Biochemist: The target is an ASCH domain-containing protein from Hyphomicrobiales: MTLPRLALSVRQPWAWAIIHAGKNIENRSWNRRYKSAHGAALDFRGRVCIHASKGMTRHEYAMAIDVFRSAGVVHLAPSPDRLLRGGIIGTVEIIDVVSQSHSPWFFGPKGLLLRDPQPVEFIPCRGELGYFEWHRDDDGVADPPAKWMLPPGARPETASEAADRQWALL

The starting design is an 84-residue minibinder: DDENANDIFEELIEKDLSDVDDDDEFIKKFKKVIKKFLKKVAKSGLKISDDDVEKMKNYIKHKFGIFELLEIVDSAVSKFKLKN

This is the structural model for those sequences.
């Protein structure tokens, strides 16, 4: 399968929700003047890779869980330590941009309407603003969980262990 | 086709905070981002309306869930408006 040349960076667990939980709207505050690698961002339509950015805070995860509950998918949500971050996790098609929606995923002011999510094997990759041309990070692995993401009493994962975990998820 | 405050705000958030995974570090860096934001607004001659503030707060609330950030925005923008 040939992956799209463009990617869009999304924080976890929202990136996971796009690929695995039916999140069909990605919220942005872009206006018609906002530009990215290939012109006006709000005009783009097509398939992109979803890049899971590295950051996720405790409060962000907790708030996302409340949204997942409202969307009826909270039972699917992985624990924080199981969310892959710092790379591509799937692809999705951008089909429209909306200013209003009844979707539990819409918070606005703009919503990128998404269709046909497809998971892919994790590809370490640096994130950028807007739609960007992605490049595999040859030395990269999924970011190890932060301390708050770990179960009580667990030690931080080493880079070698993160690589083994990523491989096992194939 | 004028640049607006909300676009500057979101861009700085994505640039400087996308990799932060600790709430306390996020708050600390967010204060720096707000200072950068206000400097850019002042330099550009842009105004920040009450509607702009509400849009910024909604963006923060629904993206990050950290209540203290909303107060930081209110305080910094109020101070900026009095000065400018």
């Amino acid at each position: 399968m040939t992956l799209p040349r463009l990617a869009l960076s999304v924080r976890q667990p929202w990136a996971w929700a796009i690929i695995h939980a039916g999140k069909n709207i990605e919220n942005r505050s872009w206006n018609r003047r906002y530009k990215s690698a290939h012109g006006a961002a709000l005009d783009f339509r097509g398939r992109v890779c979803i890049h899971a950015s590295k950051g996720m805070t405790r409060h962000e995860y907790a708030m996302a869980i409340d949204v997942f509950r409202s969307a009826g998918v909270v039972h699917l949500a992985p624990s924080p330590d199981r969310l892959l971050r710092g790379g591509i996790i799937g692809t999705v098609e951008i089909i429209d941009v909306v200013s209003q929606s009844h979707s539990p995923w819409f918070f606005g002011p703009k919503g990128l309407l998404l269709r046909d999510p497809q998971p892919v094997e994790f590809i370490p990759c640096r994130g950028e603003l807007g739609y960007f041309e992605w490049h595999r990070d040859d030395d990269g692995v999924a970011d190890p969980p932060a301390k708050w993401m770990l179960p009580p009493g667990a030690r931080p994962e080493t880079a070698s262990e993160a690589a083994d975990r990523q491989w096992a998820l194939l | 086709d004028d640049e607006n405050a909300n676009d500057i705000f979101e861009e700085l958030i994505e640039k400087d905070l996308s990799d932060v995974d600790d709430d306390d570090e996020f708050i600390k860096k967010f204060k720096k981002v707000i200072k950068k934001f206000l400097k850019k607004v002042a330099k550009s001659g842009l105004k920040i309306s009450d509607d702009d503030v509400e849009k910024m707060k909604n963006y923060i609330k629904h993206k990050f869930g950290i209540f203290e950030l909303l107060e930081i925005v209110d305080s910094a923008v109020s101070k900026f408006k009095l000065k400018n």

Where do they meet?

Structural biologist: The binder's first helix lies along the target's Ser29, Asn31 and Leu129. The following loop runs past the target's Arg11, Lys54, Gly55 and Trp148, helix 2 meets its Thr57 and His59, and helix 3 reaches its Glu60 and Phe107. All structures and binding changes here are computed, and none is confirmed by measurement. Each round's swaps go into the best design so far, the template.

Biochemist: How would you describe the impact of Asn6→Leu with Ile66→Asn on binding?

Structural biologist: Positive, by prediction, so both enter the template. In helix 1, Asn6 only grazes the target's Ser29. Leu6 rests against Ser29 and Pro109, and its backbone hydrogen-bonds to Ser29. Loop position 66 touches the target's His59 either way. A greasy side chain against proline is a plausible gain, but the swaps' effects can't be separated.

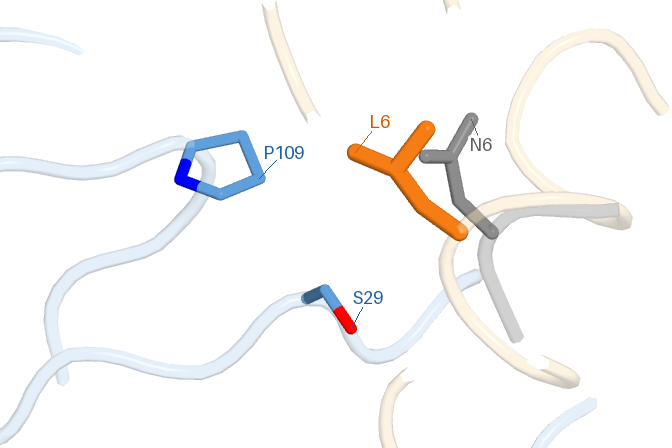
Asn6→Leu beside the target's Ser29 and Pro109, with the old side chain gray, the new one orange and target residues blue. Here and below, any dashes link polar atoms that lie close in one sampled model; the text counts only contacts that most of the models share.

Biochemist: Up, down or flat: binding after Asn58→Lys?

Structural biologist: Down, as modelled, and the template stays. Asn58, in helix 3, hydrogen-bonds to the backbone of the target's Phe107. Lysine merely leans on that residue, and the binder's Leu6 stops packing on the target's Ser29. A long, charged side chain may fit here less well than a short amide.

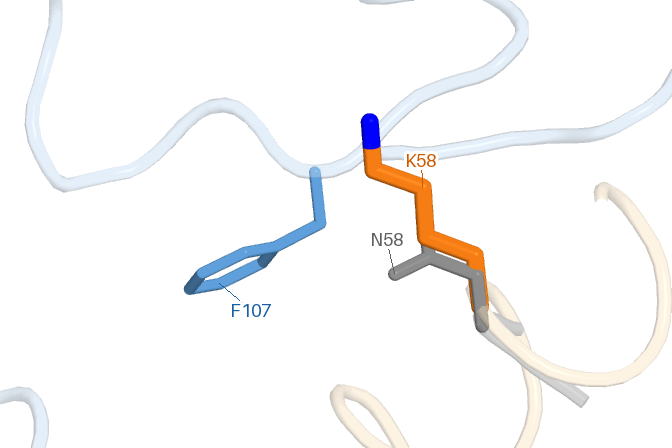
Asn58→Lys beside the target's Phe107.

Biochemist: Does Glu10→Ala with Leu17→Val leave binding intact?

Structural biologist: Yes, the prediction is essentially unchanged, so neither is adopted. Alanine gives up Glu10's hydrogen bonds to the target's Ser29 and its contact with Arg28. In the loop, valine keeps Leu17's backbone bond to the target's Arg11. Other polar links disappear, while the binder's Asp21 gains a salt bridge to the target's Arg85, perhaps compensating.

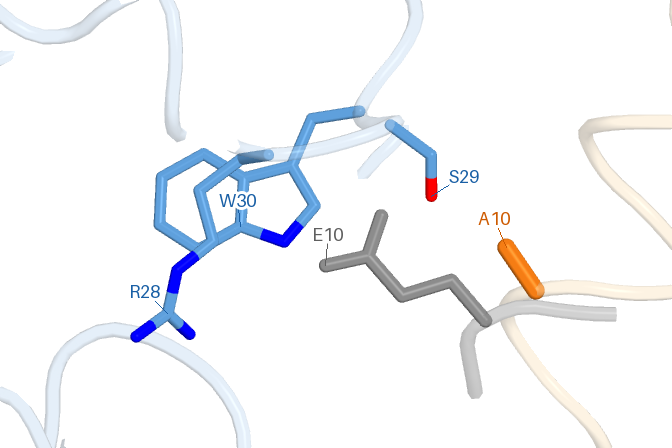
Glu10→Ala with the target's Arg28, Ser29 and Trp30.

Biochemist: What is the impact of Lys15→Arg?

Structural biologist: Positive in the predictions, and Arg15 joins the template. Both side chains are positively charged, and both just brush the target's Leu129 from helix 1. The contacts don't explain the gain.

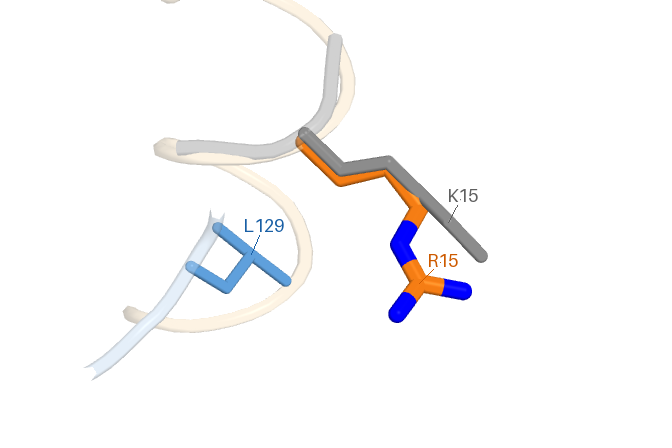
Lys15→Arg near the target's Leu129.

Biochemist: Up, down or flat after Arg15→Val with Asp19→Tyr?

Structural biologist: Predicted binding goes down, so both are dropped. Val15 sits more firmly on the target's Leu129 than arginine does. But Asp19 lies against the target's Lys54, whereas tyrosine only skims Lys54 and Gly55, and the binder's Val20 loses its backbone bond to the target's Arg11. Removing an acid beside a lysine may be costly, though either swap could be responsible.

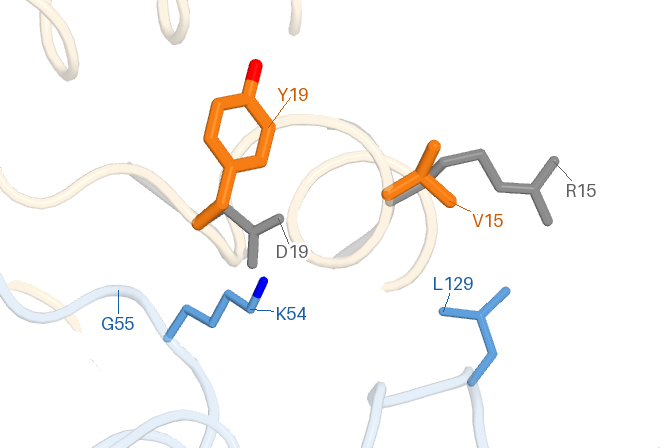
Asp19→Tyr and Arg15→Val with the target's Lys54, Gly55 and Leu129.

Biochemist: Does binding survive Ser49→Asp together with Asn58→Lys?

Structural biologist: It is predicted to weaken, and the template stands. Loop position 49 has no lasting contact with the target in either form. This time both Asn58 and Lys58 scarcely reach the target's Phe107, so the contacts offer no explanation. Lys58 is the common factor with the earlier setback, but a lost hydrogen bond can't be the whole story.

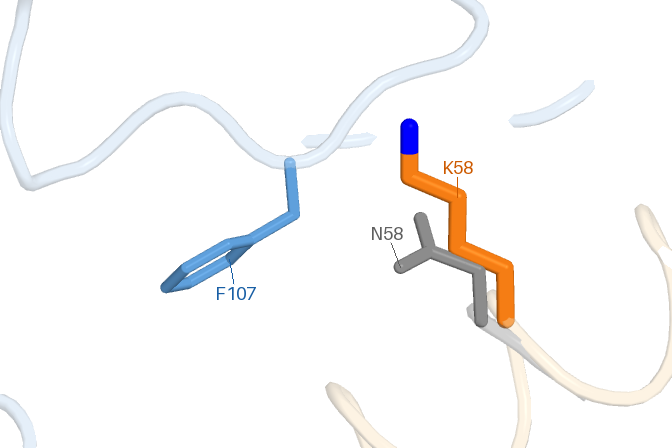
Asn58→Lys near the target's Phe107.

Biochemist: How would you describe the effect of Asp21→Thr?

Structural biologist: Favorable, as computed, and it goes into the template. This loop residue keeps its backbone bond to the target's Trp148, and threonine adds contact with Gly55 and Met149. Next door, the binder's Val20 gains a backbone-to-backbone bond with the target's Met56. A small, uncharged side chain with a methyl group probably settles against methionine more readily than a carboxylate does.

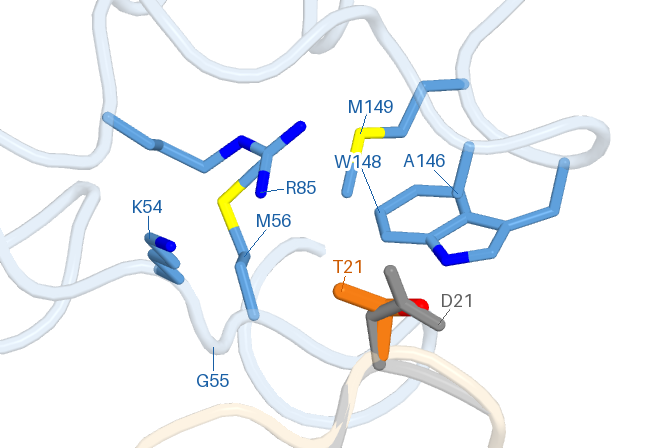
Asp21→Thr among the target's Gly55, Met56, Trp148 and Met149.

Biochemist: Which way does binding go with Asp7→Phe and His62→Met?

Structural biologist: Up, the modelling says, and both are carried forward. Asp7, in helix 1, touches the target's Asn31, while phenylalanine spreads over Ser29, Trp30 and Tyr34. In helix 3, methionine takes over histidine's contact with the target's Phe107. The binder's Leu6 and Asn58 lose hydrogen bonds along the way. A ring among aromatic neighbors is an attractive explanation, but Met62 may contribute too.

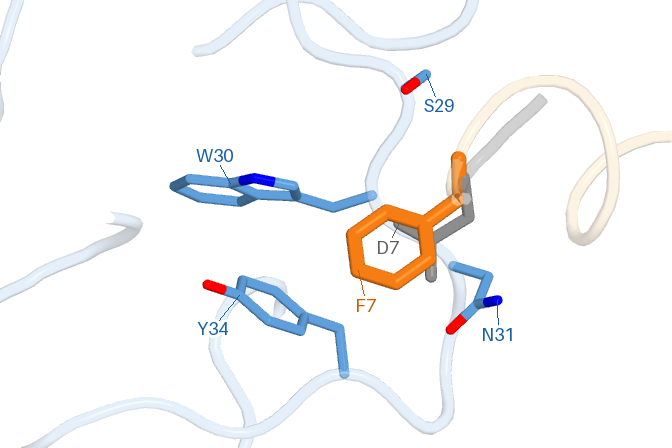
Asp7→Phe with the target's Ser29, Trp30, Asn31 and Tyr34.

Biochemist: Does Phe7→Ile with Leu17→Ile leave binding intact?

Structural biologist: No, predicted binding falls sharply, and neither is kept. Ile7 still reaches the target's Trp30 and Tyr34 but trades Ser29 for Asn31. Ile17 loses the backbone bond to the target's Arg11. The binder's Val20 also lets go of the target's Met56, and its Glu14 loses a salt bridge to Arg28. Both helix and loop seem to be seated less well, and I can't pin that on one swap.

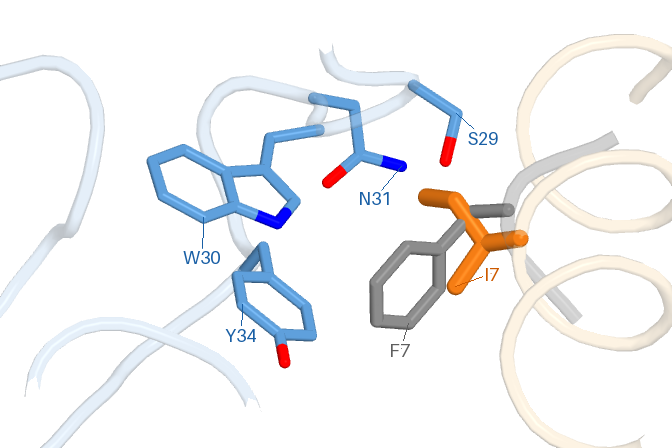
Phe7→Ile with the target's Ser29, Trp30, Asn31 and Tyr34.

Biochemist: What impact does Asn4→Asp have?

Structural biologist: Negligible, by prediction, so the template keeps Asn4. From early in helix 1, asparagine grazes the target's Asn31, and aspartate grazes Asn31 and Arg33. The new charge is probably too loosely engaged to matter.

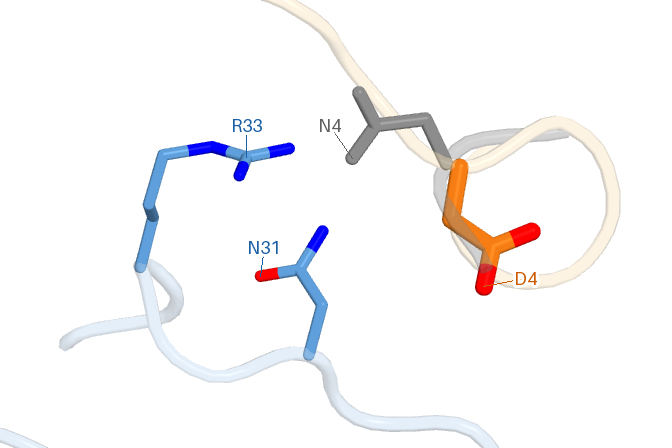
Asn4→Asp near the target's Asn31 and Arg33.

Biochemist: Up, down or flat: Ser18→Tyr with Met62→Ile?

Structural biologist: Down in the predictions, so both are discarded. Tyr18 preserves the loop's backbone bond to the target's Gly55 and adds contact with Lys54. Ile62 lies against the target's Phe107, as methionine does. The contacts don't account for the drop, although isoleucine is stiffer than methionine and generally less suited to a helix.

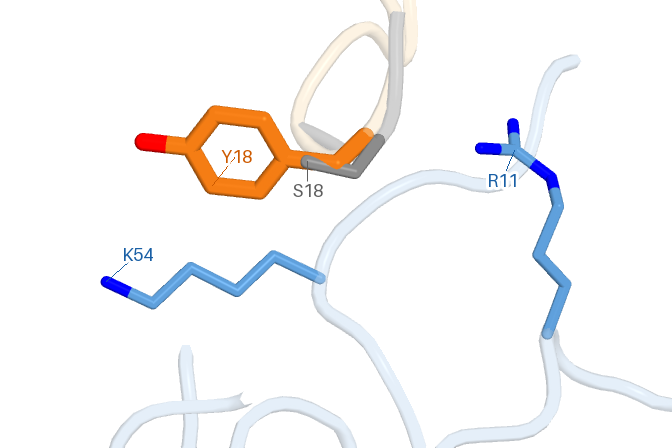
Ser18→Tyr with the target's Arg11 and Lys54.

Biochemist: Is binding preserved with Glu10→Asp and Phe64→Tyr?

Structural biologist: Yes, it is modelled as about the same, and the template is unchanged. The shorter acid still hydrogen-bonds to the target's Ser29. In helix 3, Tyr64 keeps the backbone bond to the target's Glu60 but loses phenylalanine's packing against Arg11 and Glu60. New contacts along helix 1, including the binder's Phe7 with the target's Arg33, may offset that.

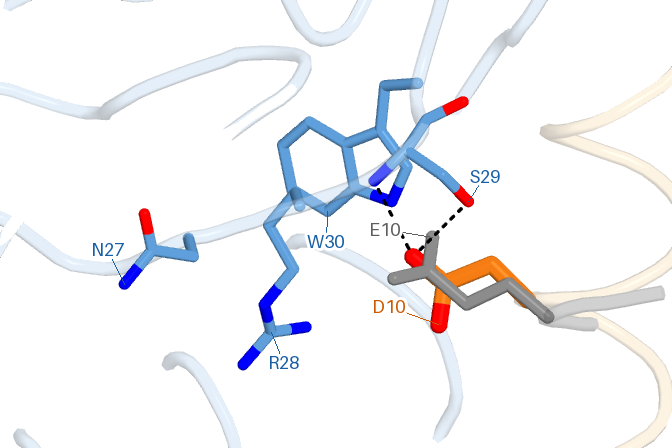
Glu10→Asp with the target's Asn27, Arg28, Ser29 and Trp30.

Biochemist: And the impact of Asp1→Ser with Glu14→Arg?

Structural biologist: Expected to be negligible, and neither is taken up. Position 1 makes no stable contact either way. Glu14, in helix 1, forms a salt bridge with the target's Arg28. Arginine pairs with the target's Glu26 instead, while lying against the like-charged Arg28. With both charges on offer, this patch can apparently accommodate either partner.

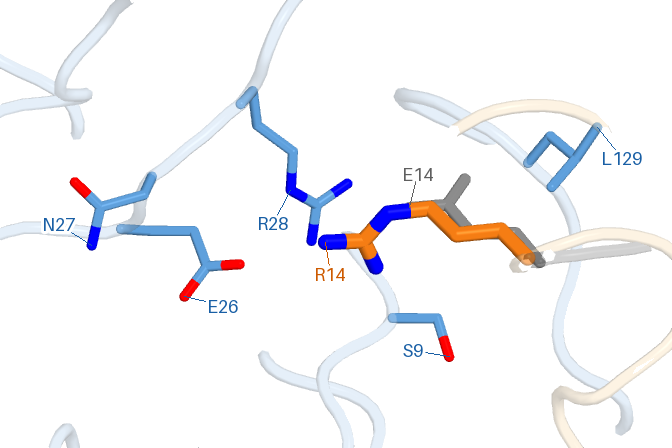
Glu14→Arg with the target's Glu26, Arg28 and Leu129.

Biochemist: Up, down or flat after Asn4→Asp with Asp22→Glu?

Structural biologist: Flat, as computed, so the template holds. Asp4 now forms a salt bridge with the target's Arg33. In the loop, Asp22 skims the target's Thr57, and the longer glutamate also brushes Ala146, Lys147 and Trp148. A salt bridge at the rim may earn little because water competes for both charges.

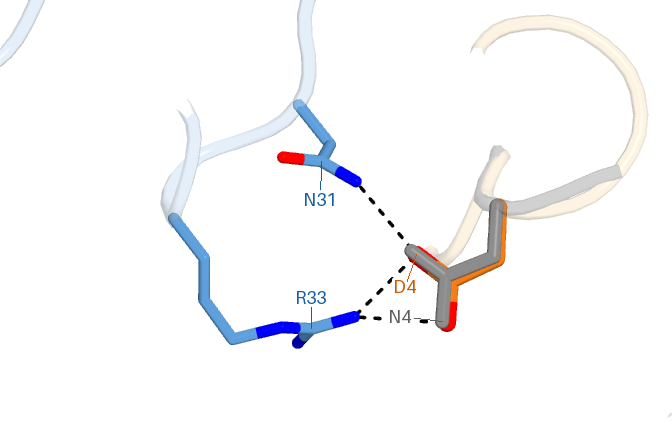
Asn4→Asp beside the target's Asn31 and Arg33.

Biochemist: Does Leu6→His with Phe64→Thr leave binding intact?

Structural biologist: No, it impairs predicted binding, and both are set aside. His6 loses leucine's hold on the target's Ser29 and Pro109, and the binder's Phe7 slips off the target's Tyr34. Thr64 retains the backbone bond to the target's Glu60 but not the ring's packing. Tyr64 loses that packing too without a net penalty, so I suspect the loosened first helix, though neither swap appears alone.

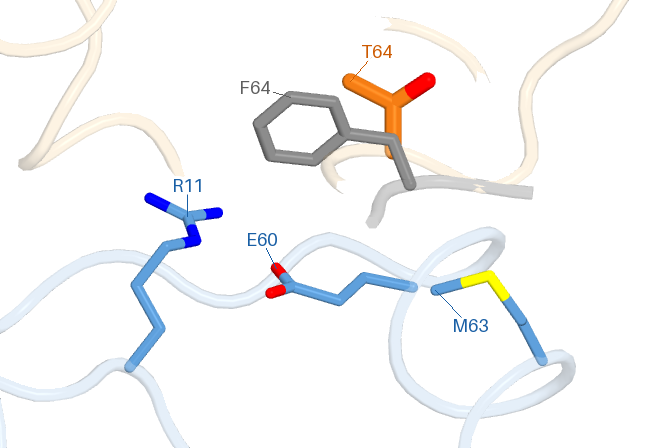
Phe64→Thr with the target's Arg11, Glu60 and Met63.

Biochemist: How would you describe the impact of Lys63→Tyr?

Structural biologist: Negative, by prediction, so Lys63 stays. From helix 3, lysine lightly touches a mixed patch of the target that includes Arg11, Trp14, Glu26, Glu60 and Phe107. Tyrosine settles on Phe107 alone. A flexible positive side chain may suit the nearby glutamates better, even without a steady salt bridge.

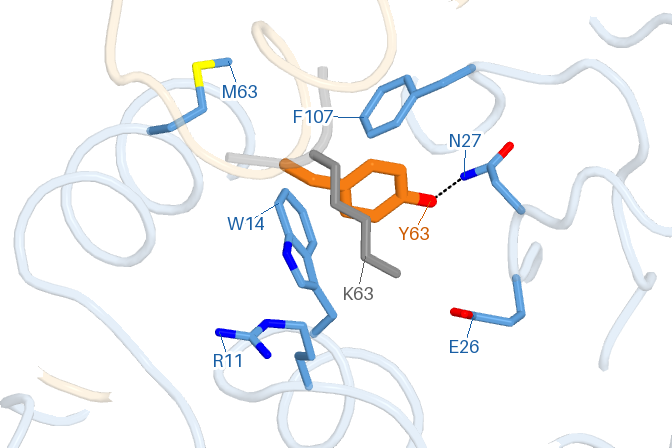
Lys63→Tyr among the target's Arg11, Trp14, Glu26 and Phe107.

Biochemist: Up, down or flat: binding after Glu10→Gln?

Structural biologist: Far down, as modelled, and the template keeps Glu10. Glutamine makes the same hydrogen bonds to the target's Ser29, but the binder's Glu14 loses its salt bridge to the target's Arg28. Lost charge is a tempting explanation, yet the design with Ala10 and Val17 holds level. The contacts don't explain a fall this large.

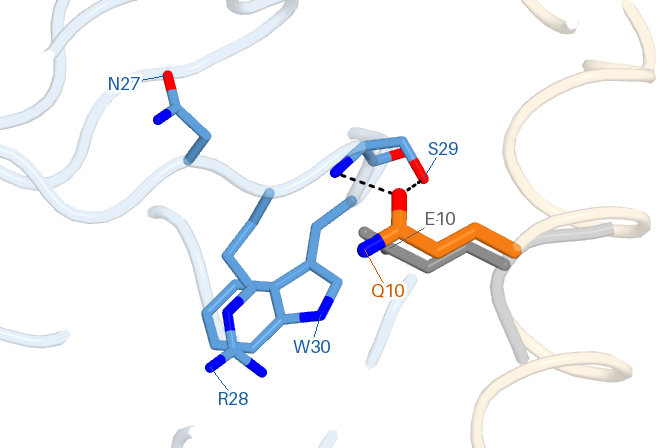
Glu10→Gln with the target's Asn27, Arg28, Ser29 and Trp30.

Biochemist: Which design comes out best overall?

Structural biologist: The template carrying Asn6→Leu, Asp7→Phe, Lys15→Arg, Asp21→Thr, His62→Met and Ile66→Asn. It is predicted to bind far better than the start, with a confidently modelled interface. Its sequence is: DDENALFIFEELIERDLSDVTDDDEFIKKFKKVIKKFLKKVAKSGLKISDDDVEKMKNYIKMKFGNFELLEIVDSAVSKFKLKN

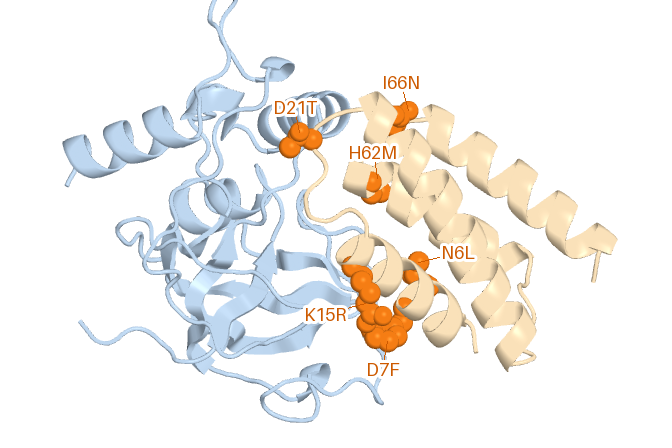
The final complex, with the target pale blue, the binder pale orange and side chains that differ from the start as orange spheres.

Biochemist: So what does this target want from a binder?

Structural biologist: In helix 1, the predictions favor nonpolar side chains, with Leu6 against the target's Pro109 and aromatic Phe7 against its Trp30 and Tyr34. They also favor Arg15, for unclear reasons, and an acid at position 10, beside the target's Ser29, is the safest choice.

The binder's loop grips largely through its backbone, with Leu17, Ser18, Val20 and Thr21 bonding to the target's Arg11, Gly55, Met56 and Trp148, respectively. Small, neutral threonine is favored at 21, next to the target's Met149. The binder's Asp23, unchanged throughout, hydrogen-bonds to the target's Thr57 and His59. In helix 3, the favored design has flexible Met62 on the target's Phe107 and the Phe64 ring against its Arg11 and Glu60.

The predictions disfavor Gln10 most clearly among single swaps, along with Lys58 and Tyr63. Ile7 with Ile17 fares very poorly, and His6 with Thr64 and the pairs that put tyrosine at 18 or 19 also lose ground, though blame within each pair is unresolved. Adding an acid at position 4, on the rim, brings no predicted gain.